A methionine on a strand of the target lies within reach of two different binder helices, with a lysine-bearing loop and an acidic loop elsewhere in the site. The target is methionine–tRNA ligase from the Microgenomates group, the enzyme that loads methionine onto its tRNA.

Here is the target sequence: MKKDPITFDQFTALDIRVGYIVDCQRVEGSEKLLLSTVDLGADYGTVTILSGIGPWFGPADLKGKKTAFLANLAPRPMMGHISQGMMLLVDAEDDTGKPLIMDLPSDSIPGQILR

And here is our starting design, a helical minibinder of 77 residues: GQEEEDERLFQKMKADFIQEARKFFGGTEEDIENLLTPENLERMREFLMEHKEKYRNIKDPKKKSNLLSRLFRVLFQ

Folding the sequences together gives this model.
Amino acid sequence: MKKDPITFDQFTALDIRVGYIVDCQRVEGSEKLLLSTVDLGADYGTVTILSGIGPWFGPADLKGKKTAFLANLAPRPMMGHISQGMMLLVDAEDDTGKPLIMDLPSDSIPGQILR
Amino acid sequence: GQEEEDERLFQKMKADFIQEARKFFGGTEEDIENLLTPENLERMREFLMEHKEKYRNIKDPKKKSNLLSRLFRVLFQ
Repeated sequence: MKKDPITFDQFTALDIRVGYIVDCQRVEGSEKLLLSTVDLGADYGTVTILSGIGPWFGPADLKGKKTAFLANLAPRPMMGHISQGMMLLVDAEDDTGKPLIMDLPSDSIPGQILR
Repeated sequence: GQEEEDERLFQKMKADFIQEARKFFGGTEEDIENLLTPENLERMREFLMEHKEKYRNIKDPKKKSNLLSRLFRVLFQ
């Protein structure tokens, strides 16, 4: 579904940046949630992010990856953890429901801004 | 009419999602209630409209669970 237009100011309100997944674990009691510890660069620091990709991915699939994150999403509590952002994923187009994790160029650095 | 069918499908999807969340989510009833804000219910309607024919015709429980897992990512993400 095509979304309505936004202004450039609305887009610039988003802090979308390179993050490096330092560590990842399953959330105890949940099949859906992975908890990632993400380095968002020196000016932002390390945050925790919950992602609903557990049915398709395990911690070993995520640890060490560099991918894109929305950093300034309002914190959301769930299952006794705080999610401090959102991993940007390519949504599934098939019956598996499996999203794709974006690869970034090897020379990208945590904290670099997507614009 | 079409509006009544859409509302019936929406209530069905909401019920299916809650059942799926209890089964696999592991959170409290409070976590589920906090997830289903008015804003997220509107996102659920948009998701239903986008996947309406697929959801209406889905018979395979695994395919339904996969679709509801995508919905979970929309509502939490």

Every structure and outcome we discuss is computed, not measured. Mutations are always in the binder, and each mutant is built on, and compared with, the best design so far, the incumbent.

The modeled complex suggests that Phe24→Gly with Phe25→Tyr tightens binding. In helix 1, Gly24 keeps the backbone hydrogen bond to target Glu31 and takes over one to Ser30 from position 25, while Tyr25 settles against target Leu33. Either mutation could be responsible, and both carry forward.

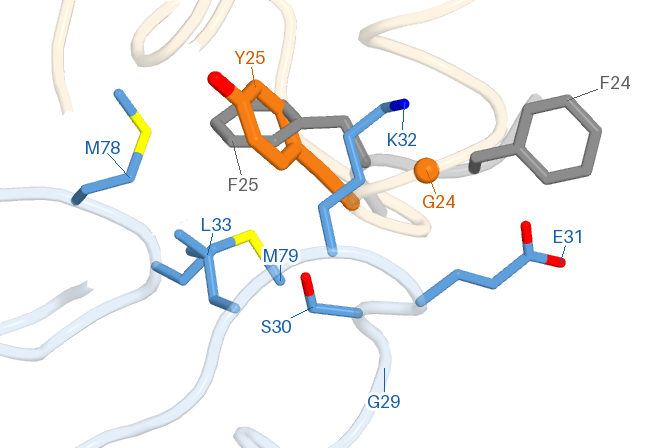
Phe25→Tyr and Phe24→Gly, with old side chains in gray, new in orange, and target residues, including Ser30, Glu31 and Leu33, in blue. Throughout, dashed lines are the polar contacts of just the one model drawn; the description keeps to bonds found in a majority of the models.

The Ala21→Leu and Ser69→Asp pair seems to help predicted binding greatly. On helix 4, Asp69 turns a hydrogen bond with target Lys32 into a salt bridge and stays against Trp56. Position 21, in helix 1, has no lasting target contact before or after, so any benefit there is presumably indirect. This becomes the incumbent.

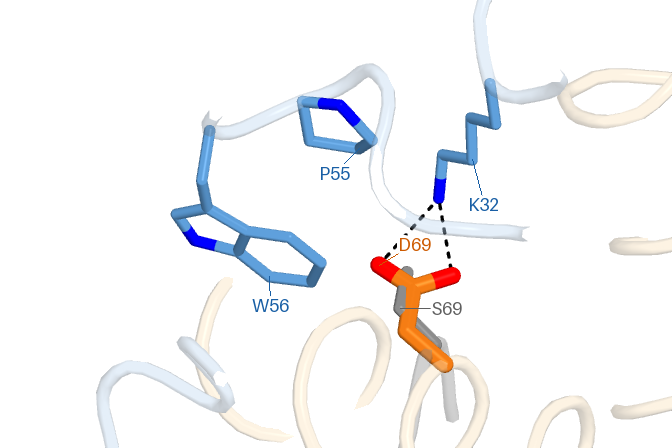
Ser69→Asp beside target Lys32, Pro55 and Trp56.

Consider Asp31→Leu with Asn66→Lys, which is predicted to worsen binding sharply. Leu31, in helix 2, still touches our opening methionine, target Met78, but cannot hydrogen-bond to the Met79 backbone. Lys66, in helix 4, gives up asparagine's bonds to the backbone of target Asp95 and Thr96. Short polar side chains may suit these exposed backbones better.

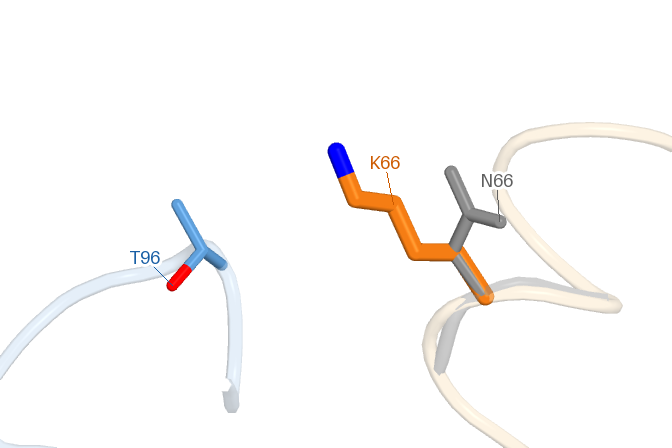
Asn66→Lys near target Thr96, with the old binder laid onto the new pose.

Modeling suggests that Asp31→Val, Asp69→Val and Arg73→Leu together loosen binding severely. No reliable placement emerges, so we cannot read new contacts. The incumbent's salt bridges, Asp69 to target Lys32 and Arg73 to target Asp91, are impossible for these hydrocarbon side chains, which may be part of the cause.

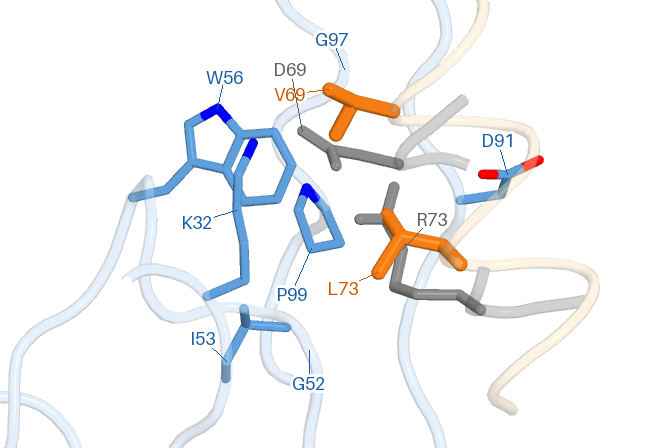
Arg73→Leu and Asp69→Val among target Lys32, Trp56, Asp91 and Pro99.

The Asp31→Leu and Phe76→Leu pair seems to hurt badly in the prediction. Phe76, at the end of helix 4, nestles among target Leu50, Arg76, Met78 and Ser83. Of that packing, leucine retains only Met78, shifting toward target Leu33 and Ser51. It probably underfills the pocket, though position 31 also loses its hydrogen bond again.

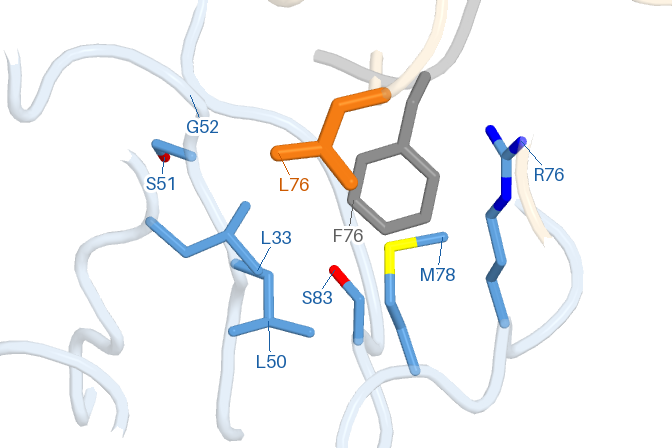
Phe76→Leu among target Leu33, Leu50, Ser51 and Met78.

Take Gly26→Pro with Leu75→Val, which tends to worsen modeled binding. Pro26, in the loop after helix 1, presses on target Gly29, which glycine only grazes, and Val75 loses a faint touch on target Arg76. Nearby, helix 1 loses bonds to target Ser30 and Lys32, so the rigid proline may distort this turn.

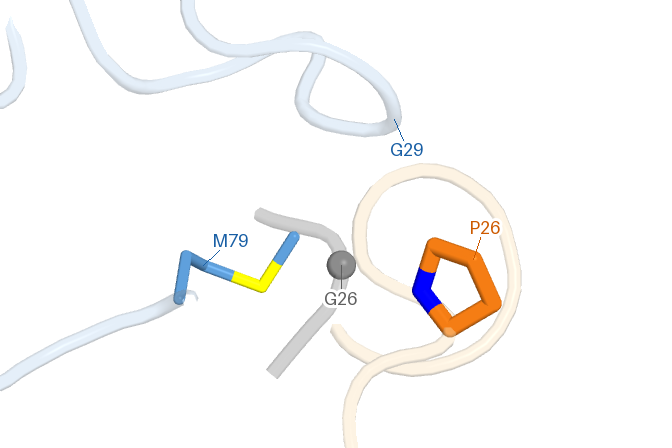
Gly26→Pro beside target Gly29 and Met79.

The modeled complex suggests that Gly24→Asn with Phe76→Tyr loosens binding. Asn24 leans on target Lys32 but forfeits glycine's backbone hydrogen bond to it. Tyr76 keeps the ring's packing and adds a bond to the backbone of target Arg76. The cost could lie at position 24 or in accommodating the hydroxyl; we cannot separate them.

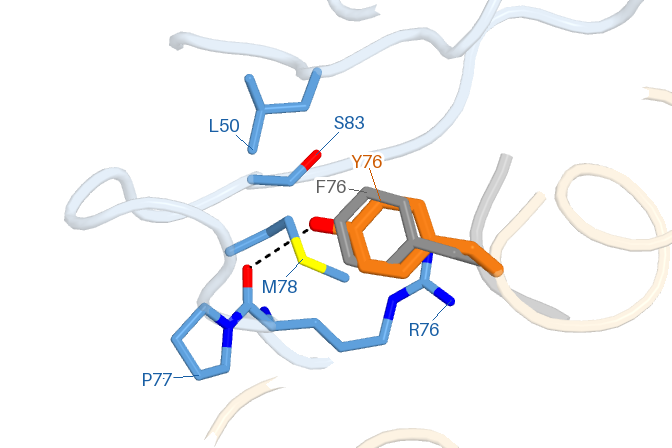
Phe76→Tyr among target Leu50, Arg76, Met78 and Ser83.

The combination of Phe10→Tyr, Gly27→Ala and Asp69→Ser seems to help predicted binding. Position 10, in helix 1, stays off the interface, and Ala27 only brushes target Met78 and Met79 from its loop. Ser69 trades the salt bridge with target Lys32 back for a hydrogen bond. These contacts do not explain the gain, though they hint that Leu21 mattered in the earlier pair. All three mutations enter the incumbent.

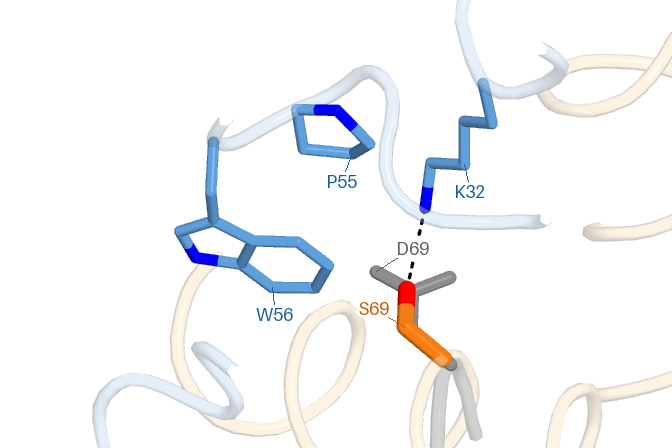
Asp69→Ser beside target Lys32, Pro55 and Trp56.

Consider Glu50→Asp with Phe76→Thr, which is expected to weaken binding greatly. Position 50, in helix 3, loses only a glancing contact with target Met1. Thr76 still reaches target Met78 but no longer Leu50 or Ser83, again suggesting an underfilled pocket.

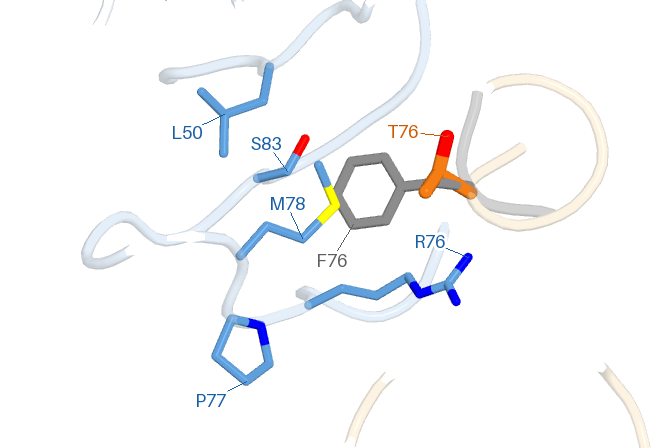
Phe76→Thr among target Leu50, Arg76, Met78 and Ser83.

The model suggests that Gly26→Trp, Lys54→Asn and Gln77→Val loosen binding considerably. Trp26 gains contacts with target Gly29 and Met79, but Asn54, in helix 3, loses the salt bridge to target Asp95. At the binder's tip, Val77 leaves target Met86 and drops glutamine's hydrogen bond to the Met87 backbone. The added packing apparently cannot repay these losses.

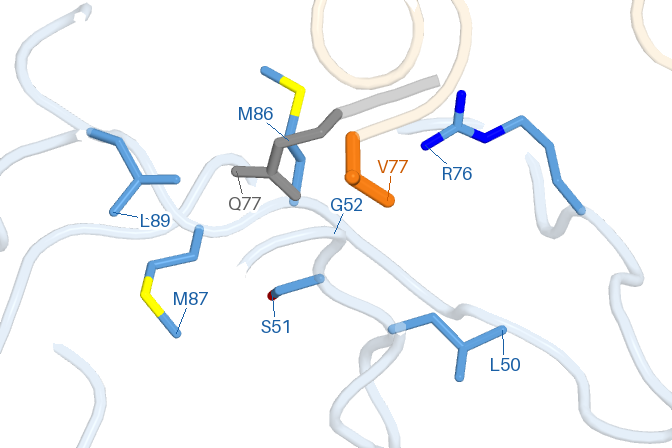
Gln77→Val near target Leu50, Ser51, Met86 and Met87.

The Arg70→Phe and Gln77→Leu pair seems to hurt predicted binding severely. Arg70, on helix 4, hydrogen-bonds to the backbone of target Ala92; phenylalanine instead puts a nonpolar ring against charged Asp91. Leu77, like valine, moves onto target Leu50 and loses the Met87 bond. Both spots plausibly prefer a polar side chain.

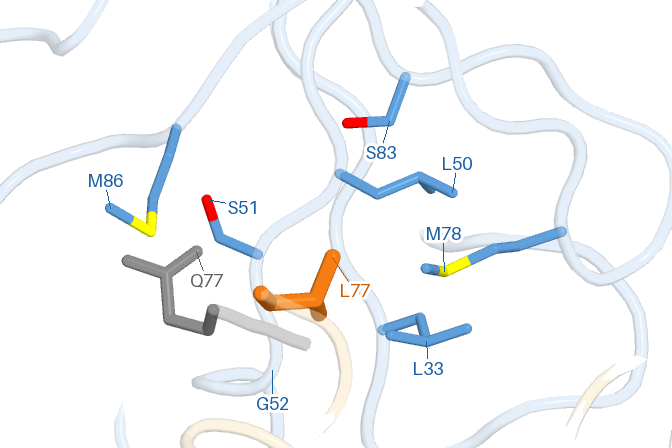
Gln77→Leu near target Leu50, Ser51, Met78 and Met86.

Now take Lys63→Gln with Leu75→Trp, both on helix 4, which tends to make computed binding much worse. Gln63 still touches target Asp95, but without a salt bridge. Trp75 keeps the backbone bond to target Arg76 and gains nothing for its bulk. The lost charge is a likely contributor, though it is not isolated.

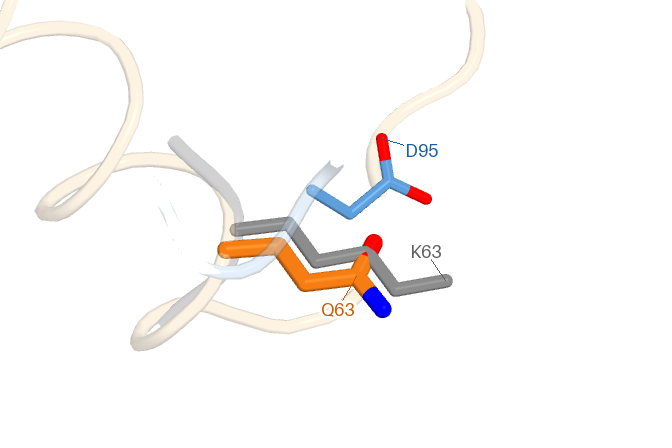
Lys63→Gln beside target Asp95.

Modeling suggests that Asp31→Glu, Asn66→Asp and Arg70→Glu loosen binding drastically, leaving no trustworthy arrangement of the complex. In the incumbent, Asn66 and Arg70 bond to the backbone of the target loop carrying Asp91, Glu93, Asp94 and Asp95. Acids placed there would probably be repelled.

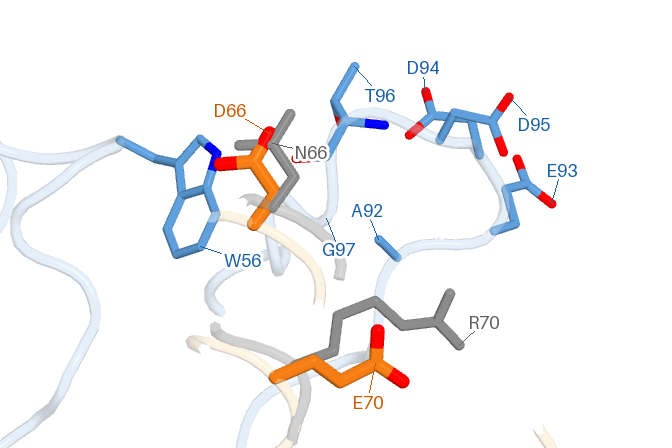
Asn66→Asp and Arg70→Glu by the target loop from Ala92 to Gly97.

The Asn34→Glu and Leu35→Phe pair, in helix 2, seems to hurt in the prediction. Position 34 skims target Pro77 either way, while Phe35 rests more fully on target Met78 than leucine does. The contacts offer no explanation for the decline.

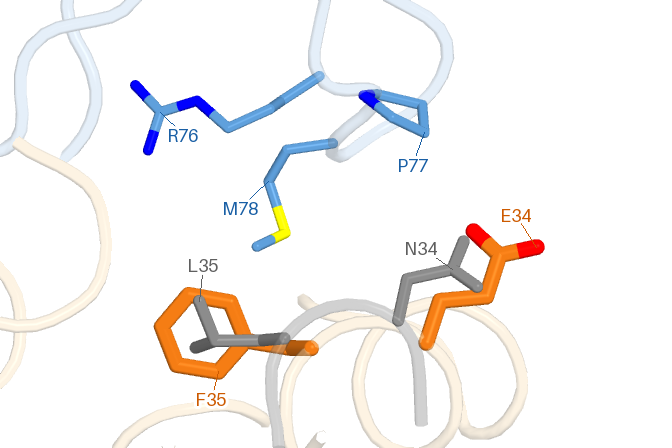
Leu35→Phe and Asn34→Glu beside target Arg76, Pro77 and Met78.

Consider Glu20→Met with Arg70→Lys, which is predicted to worsen binding. Met20, in helix 1, swaps a salt bridge with target Lys32 for simple packing. Lys70 keeps the bond to target Ala92 and pairs with Asp91, but no longer lies against Ala92 and Gly97. Either exchange could be the costly one.

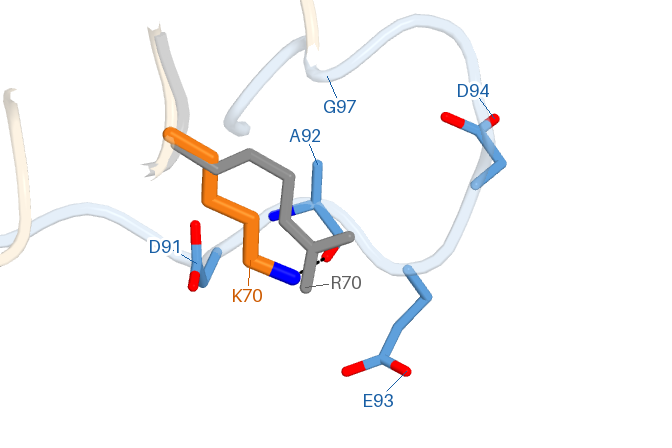
Arg70→Lys beside target Asp91, Ala92 and Gly97.

The modeled complex suggests that Glu20→Lys with Ala27→Met loosens binding. Met27 makes fuller contact with target Met78 and Met79. Lys20, however, brings positive charge up to target Lys32, which loses its hydrogen bonds with binder Gly24, Ser65 and Ser69. Repulsion plausibly unsettles that network.

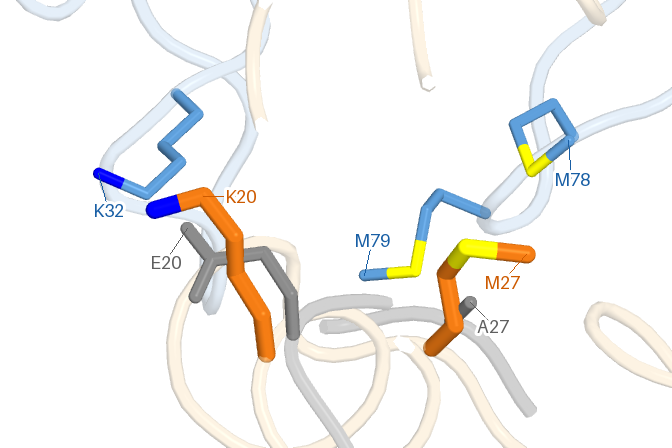
Ala27→Met and Glu20→Lys near target Lys32, Met78 and Met79.

The Glu50→Leu and Phe76→Gln pair seems to hurt modeled binding greatly. Leu50 on the binder gains contact with target Met1. Gln76 hydrogen-bonds to the backbone of target Leu50 but surrenders the ring's packing, probably a poor trade in a largely nonpolar pocket, and neighboring Gln77 loses its bond to target Met87.

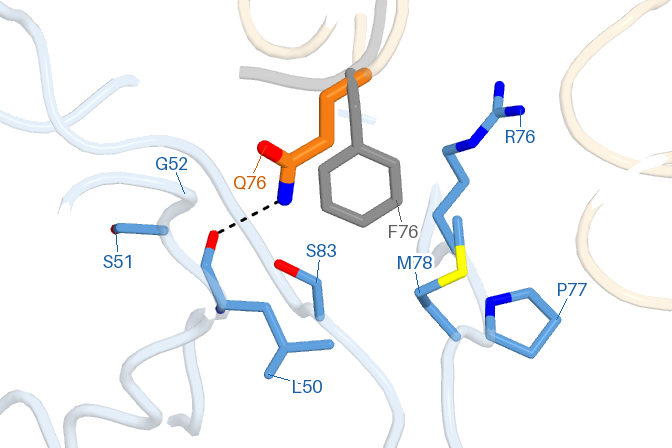
Phe76→Gln among target Leu50, Arg76, Met78 and Ser83.

The best design overall therefore carries Phe10→Tyr, Ala21→Leu, Phe24→Gly, Phe25→Tyr and Gly27→Ala, with position 69 back at serine. It is predicted to bind far better than the start, through a confidently modeled interface.

Here is its sequence: GQEEEDERLYQKMKADFIQELRKGYGATEEDIENLLTPENLERMREFLMEHKEKYRNIKDPKKKSNLLSRLFRVLFQ

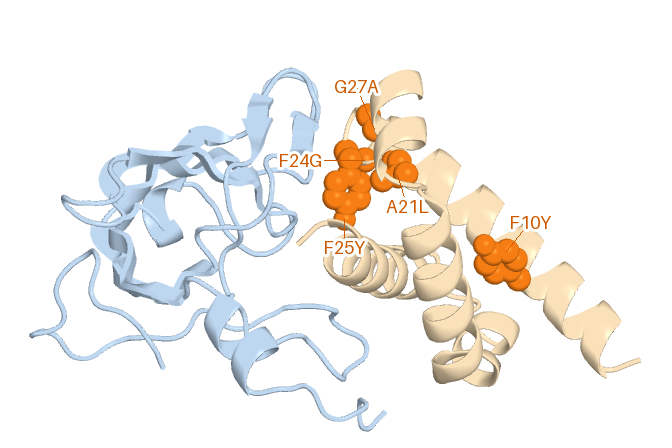
The whole final complex, with the target pale blue, the binder pale orange, and side chains that differ from the start as orange spheres.

So what does this target want? Since the mutations come in groups, our reading of any one position is an inference. The predictions favor an interface carried by helix 4, with phenylalanine at 76 filling the pocket by target Leu50 and Met78, Phe72 packed alongside, and glutamine at 77 reaching the target backbone. Facing the acidic loop, they favor positive charges and hydrogen-bond donors: binder Lys54, Lys63, Asn66, Arg70 and Arg73. Around target Lys32, they favor an acid at binder position 20, glycine and tyrosine at 24 and 25, and a small polar residue at 69. Binder Asp31 supplies a short acceptor for the backbone of target Met79.

The predictions disfavor smaller or more polar residues at 76, like charges near target Lys32 or the acidic loop, and greasy replacements for side chains that make hydrogen bonds or salt bridges. Extra bulk at the rim, at binder positions 26, 35 or 75, appears only in mutants predicted to bind less well.